The target is a DUF4279 domain-containing protein from Thalassoglobus. Its binding site spans several β-strands and their neighboring loops, and the binder is a nanobody. Every structure and binding effect described here is predicted by computation, not measured.

Target sequence: MSVLRVYGQSLDLDAALAACRLKVCATQCRGEKGVSDSDRGFSQNAIFVEFTDVGIDDFERQVENALSFLSQNQTAIADLVGARGVEEAYLDCCIPRLDVAAQSAVFSTRLVHAAGRLNLGLCLSLYEVS

Starting nanobody: EVQLVESGGGLVQPGGSLRLSCTASGMTSFFFVMGWYRQAPGNQRELAATIFFSDYPIYADSVKGRFTISRDKNTVYLQMNSLKPEDTAVYYCHLSALGTPYSPDEYWGQGTQVTVSS

Folding the sequences together gives this model.
């Protein structure tokens, strides 16, 4: 499973959502508290779009589905990432955290190029699986 | 104040079943990863089951096929079937919100005891 994350302190969530042609999974409002002991709340407004349900054990498929997502939704993604107040945007892929000395995940050159053309960074999230 | 409230633990015979629940209060969004970790006496805390924001479940090998994790909005459930003595542990609810990539936001419940004994 992989998520497009779009962030901005001044991101106007209502305006961006009204114009968005992607299926938004969730939003996050700056200043609202998360679940941690922090009293400060979230530092940025955010929009999250989940674009594949591929599990964390198939990173290569997550990369392939990310390429398809970018190819099929170029204009919608560019409009969202270019929306007023957007500061950063990432494609977030996940892998299991393994009990090994070193662990690697390789983003393909094709994905790096496609993401770069849309002003997207790449993010890798590691989750415990045992 | 944000709080994870756990319930459903107890004493059960081998082969029995229990259902744990955990409710996250104070949330404005339901886009988070929730799950259950467990800790037996003298051991490190270990993952039992996790459910992602797309309702995609992950299970530790030791519980796969016997435990089922599910979620309804801000409440996560763990259905534990075919319980074995080695499942005896304190079960902790865990929640991780995305926050930002630089500052993930996570929280732990106080734990609920599960004891499997004849």
């Amino acid at each position: 499973m992989s998520v497009l994350r779009v962030y901005g302190q001044s991101l106007d969530l209502d305006a961006a959502l009204a114009a968005c042609r992607l299926k938004v999974c969730a939003t996050q409002c700056r200043g609202e508290k998360g679940v941690s002991d922090s009293d400060r709340g979230f530092s940025q407004n955010a929009i999250f779009v989940e674009f594949t349900d591929v599990g964390i054990d198939d990173f290569e498929r997550q990369v392939e589905n990310a390429l398809s997502f970018l190819s099929q939704n170029q204009t919608a993604i560019a409009d969202l990432v270019g929306a007023r107040g957007v500061e950063e945007a990432y494609l977030d892929c996940c892998i299991p955290r393994l009990d090994v000395a070193a662990q690697s995940a390789v983003f393909s050159t094709r994905l790096v190029h496609a993401a770069g053309r849309l002003n997207l960074g790449l993010c890798l999230s590691l989750y415990e699986v045992s | 104040e944000v709080q994870l409230v756990e319930s459903g633990g107890g004493l059960v015979q081998p082969g029995g079943s229990l259902r744990l629940s955990c409710t996250a209060s104070g949330m404005t969004s339901f886009f988070f990863v929730m799950g259950w970790y467990r800790q037996a006496p003298g051991n490190q805390r270990e993952l039992a089951a996790t459910i992602f924001f797309s309702d995609y479940p992950i299970y530790a090998d030791s519980v796969k096929g016997r435990f089922t994790i599910s979620r309804d909005k801000n409440t996560v459930y763990l259905q534990m079937n075919s319980l074995k003595p080695e499942d005896t542990a304190v079960y902790y609810c865990h929640l991780s919100a995305l926050g930002t990539p630089y500052s993930p936001d996570e929280y732990w419940g106080q734990g609920t005891q599960v004891t499997v004994s004849s």

Numbering is sequential along each chain and follows no antibody scheme. Each design is made from the best so far, the incumbent, which changes only when predicted binding improves.

The first design combines F31L in CDR1, I58K in CDR2 and Y102R in CDR3, and predicted affinity decreases sharply. Originally, Phe31 rests against the target's Val3, Cys25, Ala26 and Phe48, Ile58 meets its Ile56 and Val129, and Tyr102 hydrogen-bonds to its Tyr90. The variant cannot be placed reliably, and no single replacement can be blamed.

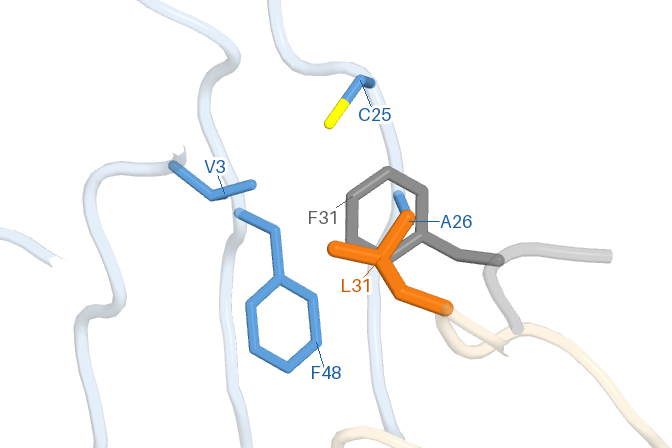
F31L, with the old side chain gray, the new one orange, and target Val3, Cys25, Ala26 and Phe48 blue. Only one of the repeated predictions is pictured each time, with dashes for its possible hydrogen bonds; the description keeps to bonds found in a majority of the models.

L95F, alone in CDR3, is predicted to be strongly deleterious. Leu95 lies against target Val35, and phenylalanine yields no dependable binding geometry. The larger, rigid ring may not fit the space that leucine fills.

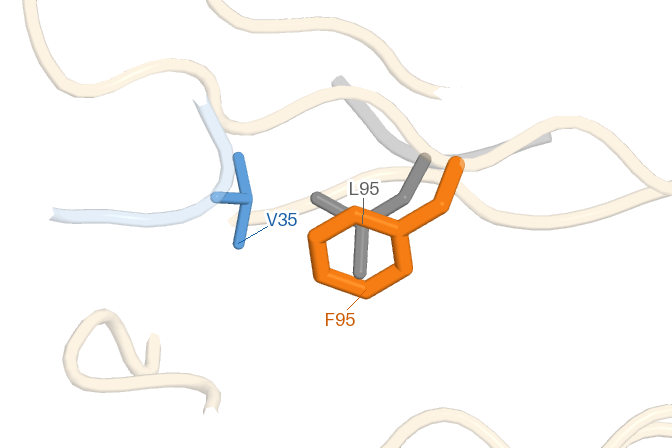
L95F beside target Val35.

With F32R in CDR1 and F53H and P57K in CDR2, predicted binding is improved. Phe32 has no stable partner, whereas Arg32 forms a salt bridge with target Asp92 and hydrogen-bonds to the target's Ser125, Tyr127 and Met1 backbone, apparently outweighing repulsion from its Arg5. His53 trades phenylalanine's packing for a hydrogen bond to target Glu50, while position 57 makes no lasting contact either way. Their contributions cannot be separated, and all three are carried forward.

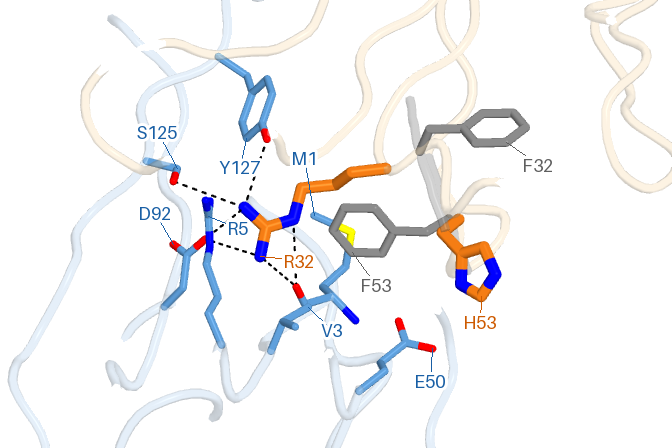
F32R and F53H near target Glu50, Asp92, Ser125 and Tyr127, with the old binder laid onto the new pose.

A design carrying F30M, H53Q and Y107F, one in each CDR, is expected to be a much weaker binder. In the incumbent, Phe30 covers the target's Val3, Cys25 and Ala26, His53 bonds to its Glu50, and Tyr107 meets its Gly34. Methionine may cover that nonpolar patch poorly, but no trustworthy complex emerges to show this.

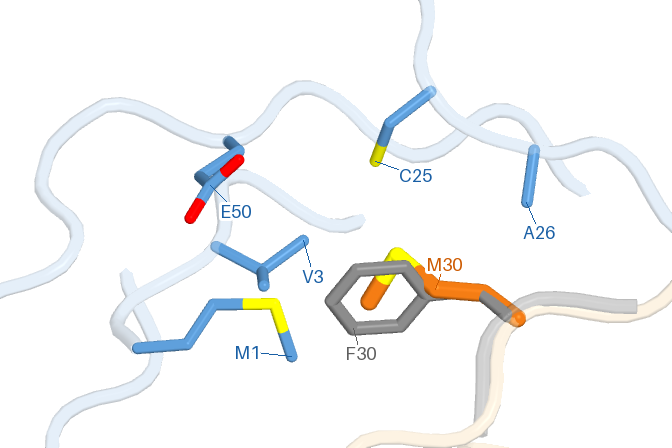
F30M with target Val3, Cys25 and Ala26.

Predicted affinity decreases with T100V in CDR3, which exchanges a hydroxyl for a methyl group. Both residues only graze the target, near its Arg5 and Tyr7. Binder Met27 loses contact with target Phe42, but the contacts offer no clear explanation.

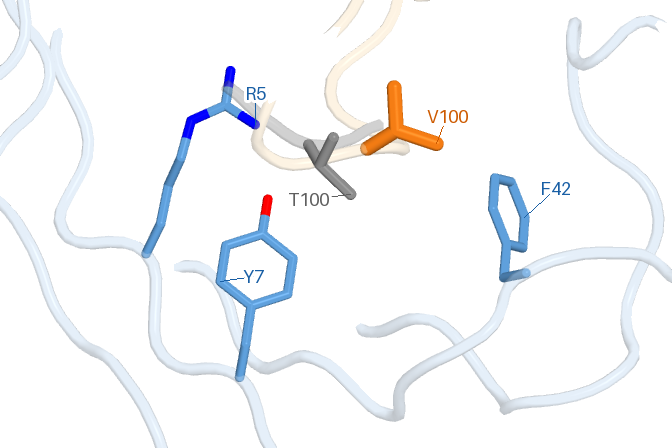
T100V near target Arg5, Tyr7 and Phe42.

When S54T and Y56F in CDR2 accompany T100Y, predicted binding is greatly reduced. Ser54 sits against target Asp53, and Tyr56 lies along the target loop from Gly55 to Asp57. Added bulk or the lost tyrosine hydroxyl could matter, but the variant's placement is too uncertain to tell.

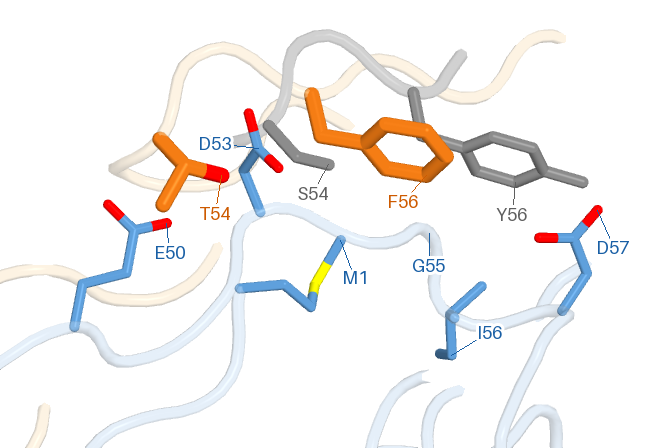
Y56F and S54T with target Asp53, Gly55, Ile56 and Asp57.

F30V, I58R and Y107I together are predicted to be highly deleterious. They remove rings that face the target's Cys25 patch and Gly34, and put a charge where isoleucine meets its Val129. Lost nonpolar packing is a plausible cause, though no reliable complex is available to inspect.

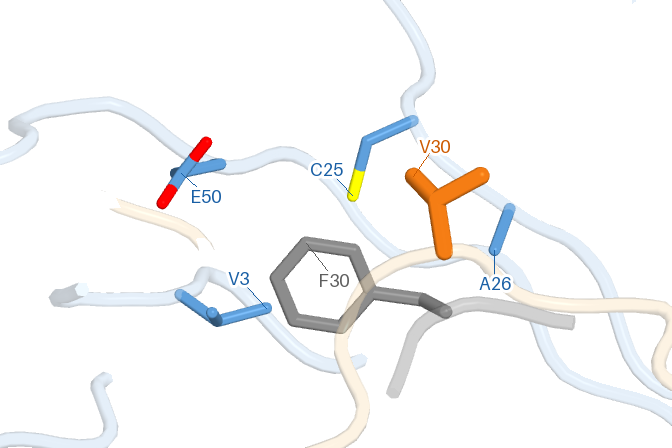
F30V near target Val3, Cys25 and Ala26, with the variant laid onto the earlier design's pose.

With T100S, predicted affinity increases. Where threonine only brushes the target, Ser100 makes a backbone hydrogen bond to target Arg5. Threonine and valine both branch at the β-carbon, so removing that branch may let the backbone settle closer. Binder Arg32 also loses its unfavorable proximity to target Arg5, along with its bond to target Tyr127. This design becomes the incumbent.

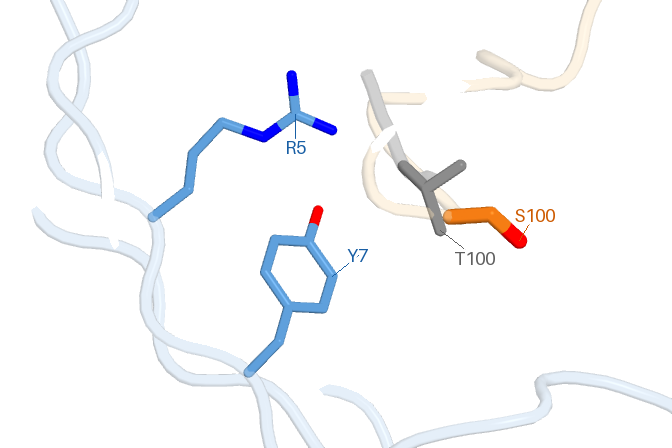
T100S beside target Arg5 and Tyr7.

Combining F52E in CDR2 with Y102G and D105Y in CDR3 is expected to give a far weaker binder. Phe52 nestles among target Met1, Ile56 and Tyr127, where a carboxylate would probably be costly to bury. Glycine also removes the side chain that now bonds to target Glu88, while Asp105 has little contact to lose. The variant finds no convincing orientation.

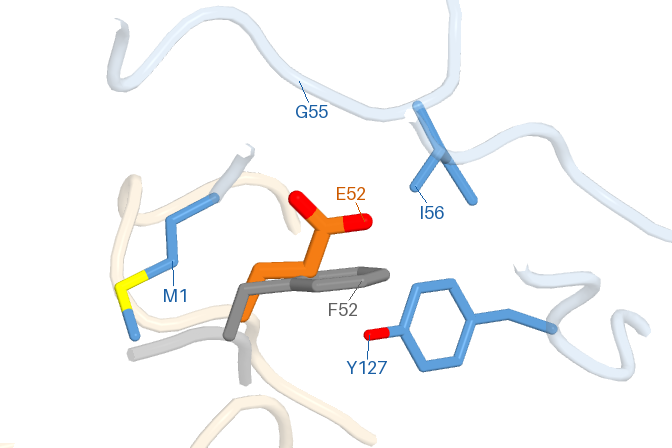
F52E among target Met1, Ile56 and Tyr127.

Y102R on its own is predicted to be beneficial. Tyrosine's hydrogen bond to target Glu88 becomes a salt bridge, and arginine also bonds to target Tyr90, so a long cationic side chain appears to suit this spot. The replacement is kept. It was also part of the first design, on a different background, which shows that a losing combination can contain a useful change.

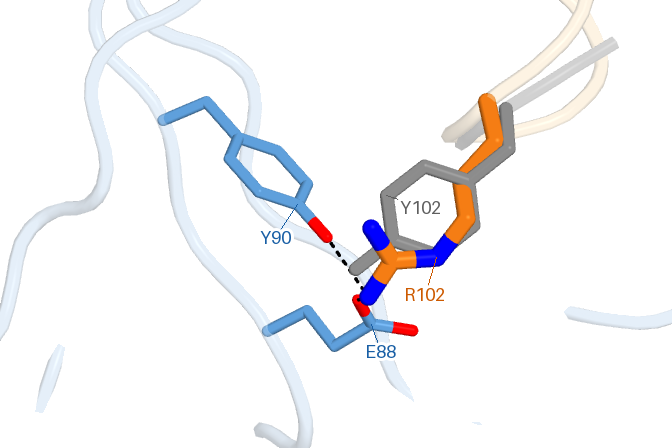
Y102R with target Glu88 and Tyr90.

Predicted binding is essentially unchanged by F52L, R102S and Y107K. Leu52 retains only target Tyr127, Ser102 gives up the salt bridge, and Lys107 still meets target Val35. The binder shifts, and new contacts from its Leu95 and Asp105 to that valine may compensate. The incumbent stays.

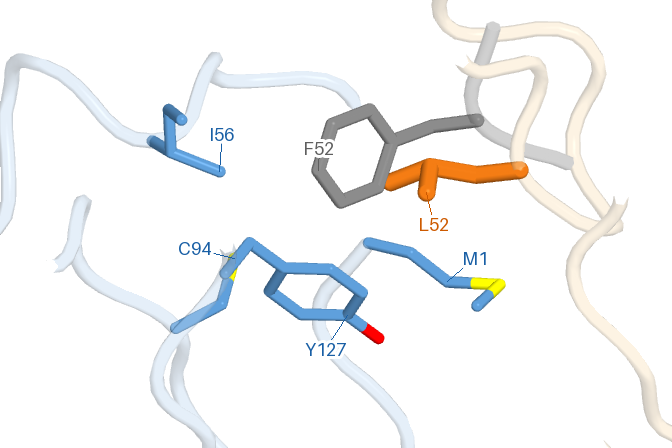
F52L with target Met1, Ile56, Cys94 and Tyr127.

For S29T in CDR1 together with D105F and Y107F, predicted affinity decreases steeply. Position 29 loses a faint contact with target Phe42, Phe105 settles against that ring, and Phe107 lies along target Gly34 to Ser36. Elsewhere, His53 loses its bond to target Glu50 and Phe30 leaves target Val3, so the added packing may come at a cost across the interface.

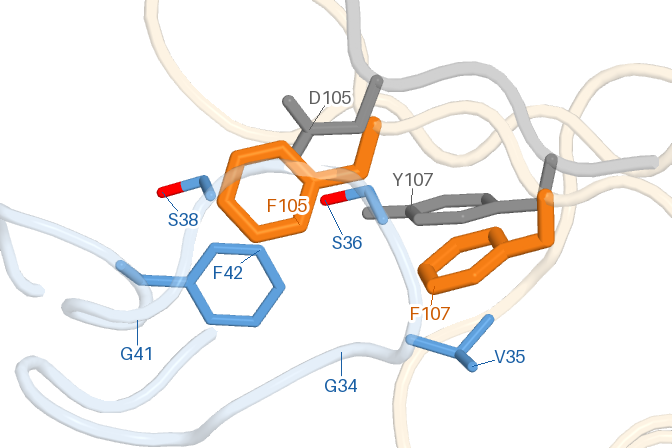
Y107F and D105F near target Gly34, Val35, Ser36 and Phe42.

The CDR3 replacements S96I, S100L and Y107S are predicted to be roughly neutral and are not adopted. Ile96 meets target Tyr127 more fully than serine does, and Ser107 bonds to the backbone of target Val35, but Arg32 loses its bond to target Ser125. Leu100 keeps the backbone bond to target Arg5, consistent with β-branching mattering more than size here.

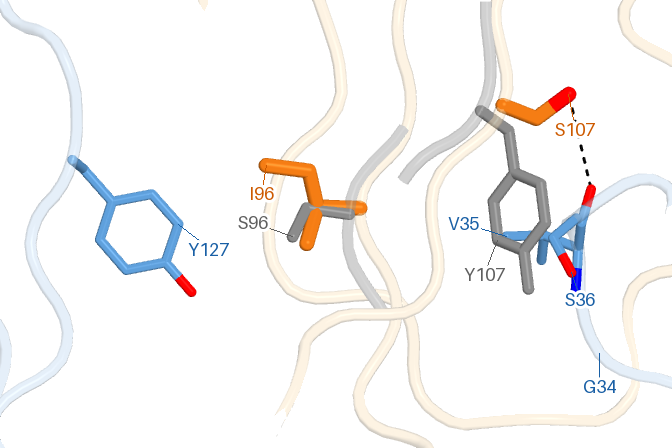
Y107S and S96I with target Val35, Ser36 and Tyr127.

With S54G in CDR2 and G99P and S100T in CDR3, predicted binding is severely reduced. Gly54 loses serine's backbone bond to target Glu50, Pro99 bonds to the target's Arg5 instead of its Tyr7, and Thr100 lacks serine's bond to that arginine. Framework contacts with target Glu128 and Val129 also disappear, suggesting a widespread disturbance.

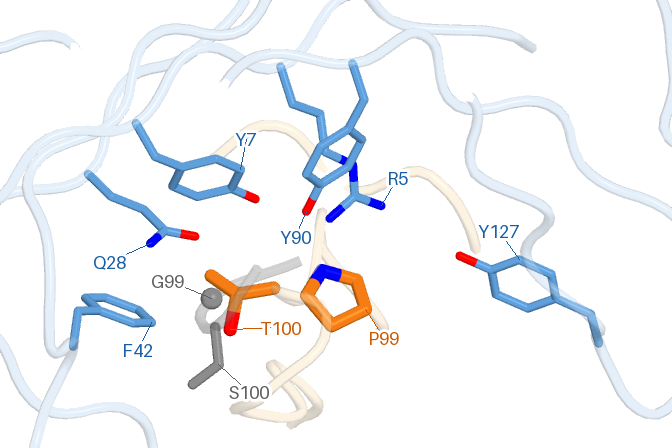
G99P and S100T near target Arg5, Tyr7 and Tyr90.

A design with S29T, I58T and P104A, one in each CDR, is expected to be a stronger binder. Thr58 preserves isoleucine's contact with target Val129 and adds a hydrogen bond to the backbone of target Ser130. Thr29 only skims target Ala26, and position 104 has no steady partner before or after. The binder also shifts, restoring the bond from Arg32 to target Tyr127, so no one replacement can take the credit. All three enter the incumbent.

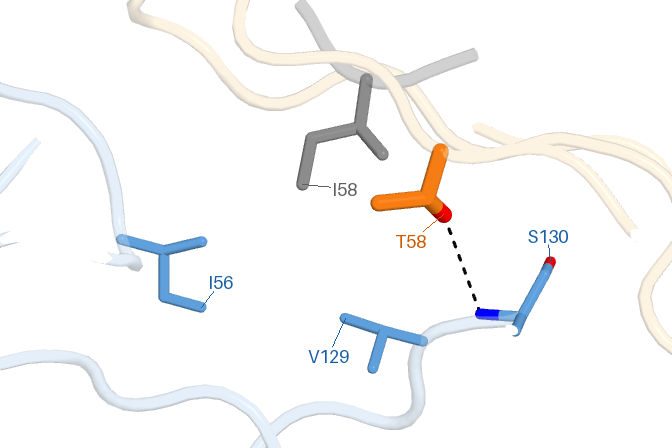
I58T with target Ile56, Val129 and Ser130.

G99P by itself is predicted to be strongly deleterious. The Gly99 backbone hydrogen-bonds to target Arg5 and Tyr7, whereas proline scarcely reaches the tyrosine. Proline lacks an amide hydrogen and restricts backbone angles, which probably prevents the close fit that glycine allows.

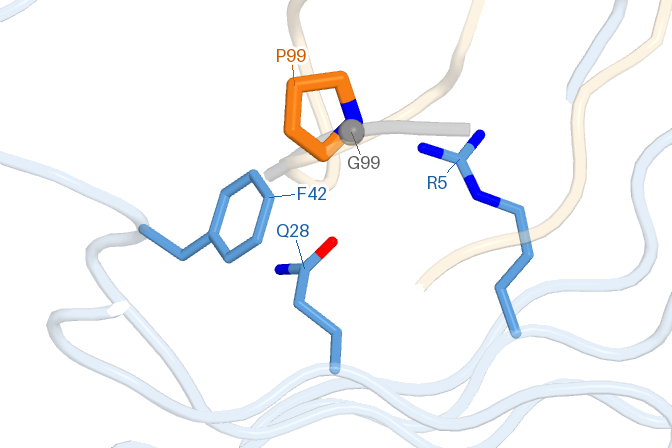
G99P near target Arg5, Gln28 and Phe42.

Predicted affinity decreases with T28S in CDR1. Neither residue holds a steady contact with the target, and although binder Ser54 loses its packing against target Val54, the contacts do not explain the result.

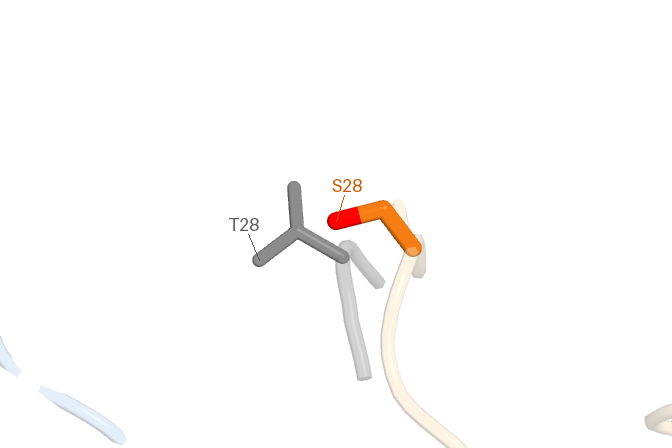
T28S, with no target residue close enough to be drawn.

The best design overall therefore carries S29T, F32R, F53H, P57K, I58T, T100S, Y102R and P104A. Its interface is modelled with confidence, and its predicted binding is greatly improved over the start.

Final nanobody: EVQLVESGGGLVQPGGSLRLSCTASGMTTFFRVMGWYRQAPGNQRELAATIFHSDYKTYADSVKGRFTISRDKNTVYLQMNSLKPEDTAVYYCHLSALGSPRSADEYWGQGTQVTVSS

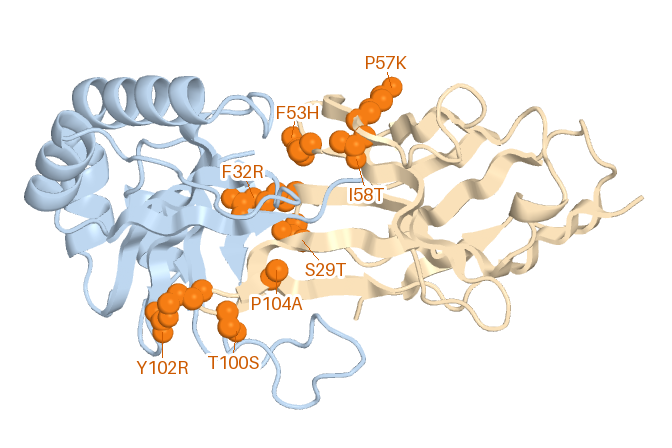
The final complex, with the target pale blue, the binder pale orange and side chains that differ from the start as orange spheres.

Against this target, the predictions favor arginines at binder positions 32 and 102, paired with target Asp92 and Glu88, although only the second is tested alone. They also favor a CDR3 backbone that can bond to target Arg5 and Tyr7, with glycine at 99 and serine at 100. Small or polar side chains at 53, 54 and 58 supply hydrogen bonds to target Asp53 and Ser130.

Nonpolar packing surrounds these bonds: Phe30 on target Cys25 and Ala26, Phe52 and Tyr56 on target Ile56, and Leu98 on target Val3 and Phe48. Framework Tyr37 and Leu47 hold the target's C-terminal residues. The predictions disfavor proline at 99, β-branching at 100, phenylalanine at 95 and serine at 28. On the weaker evidence of combined replacements, they also argue against removing the ring at 30 or placing an acid at 52.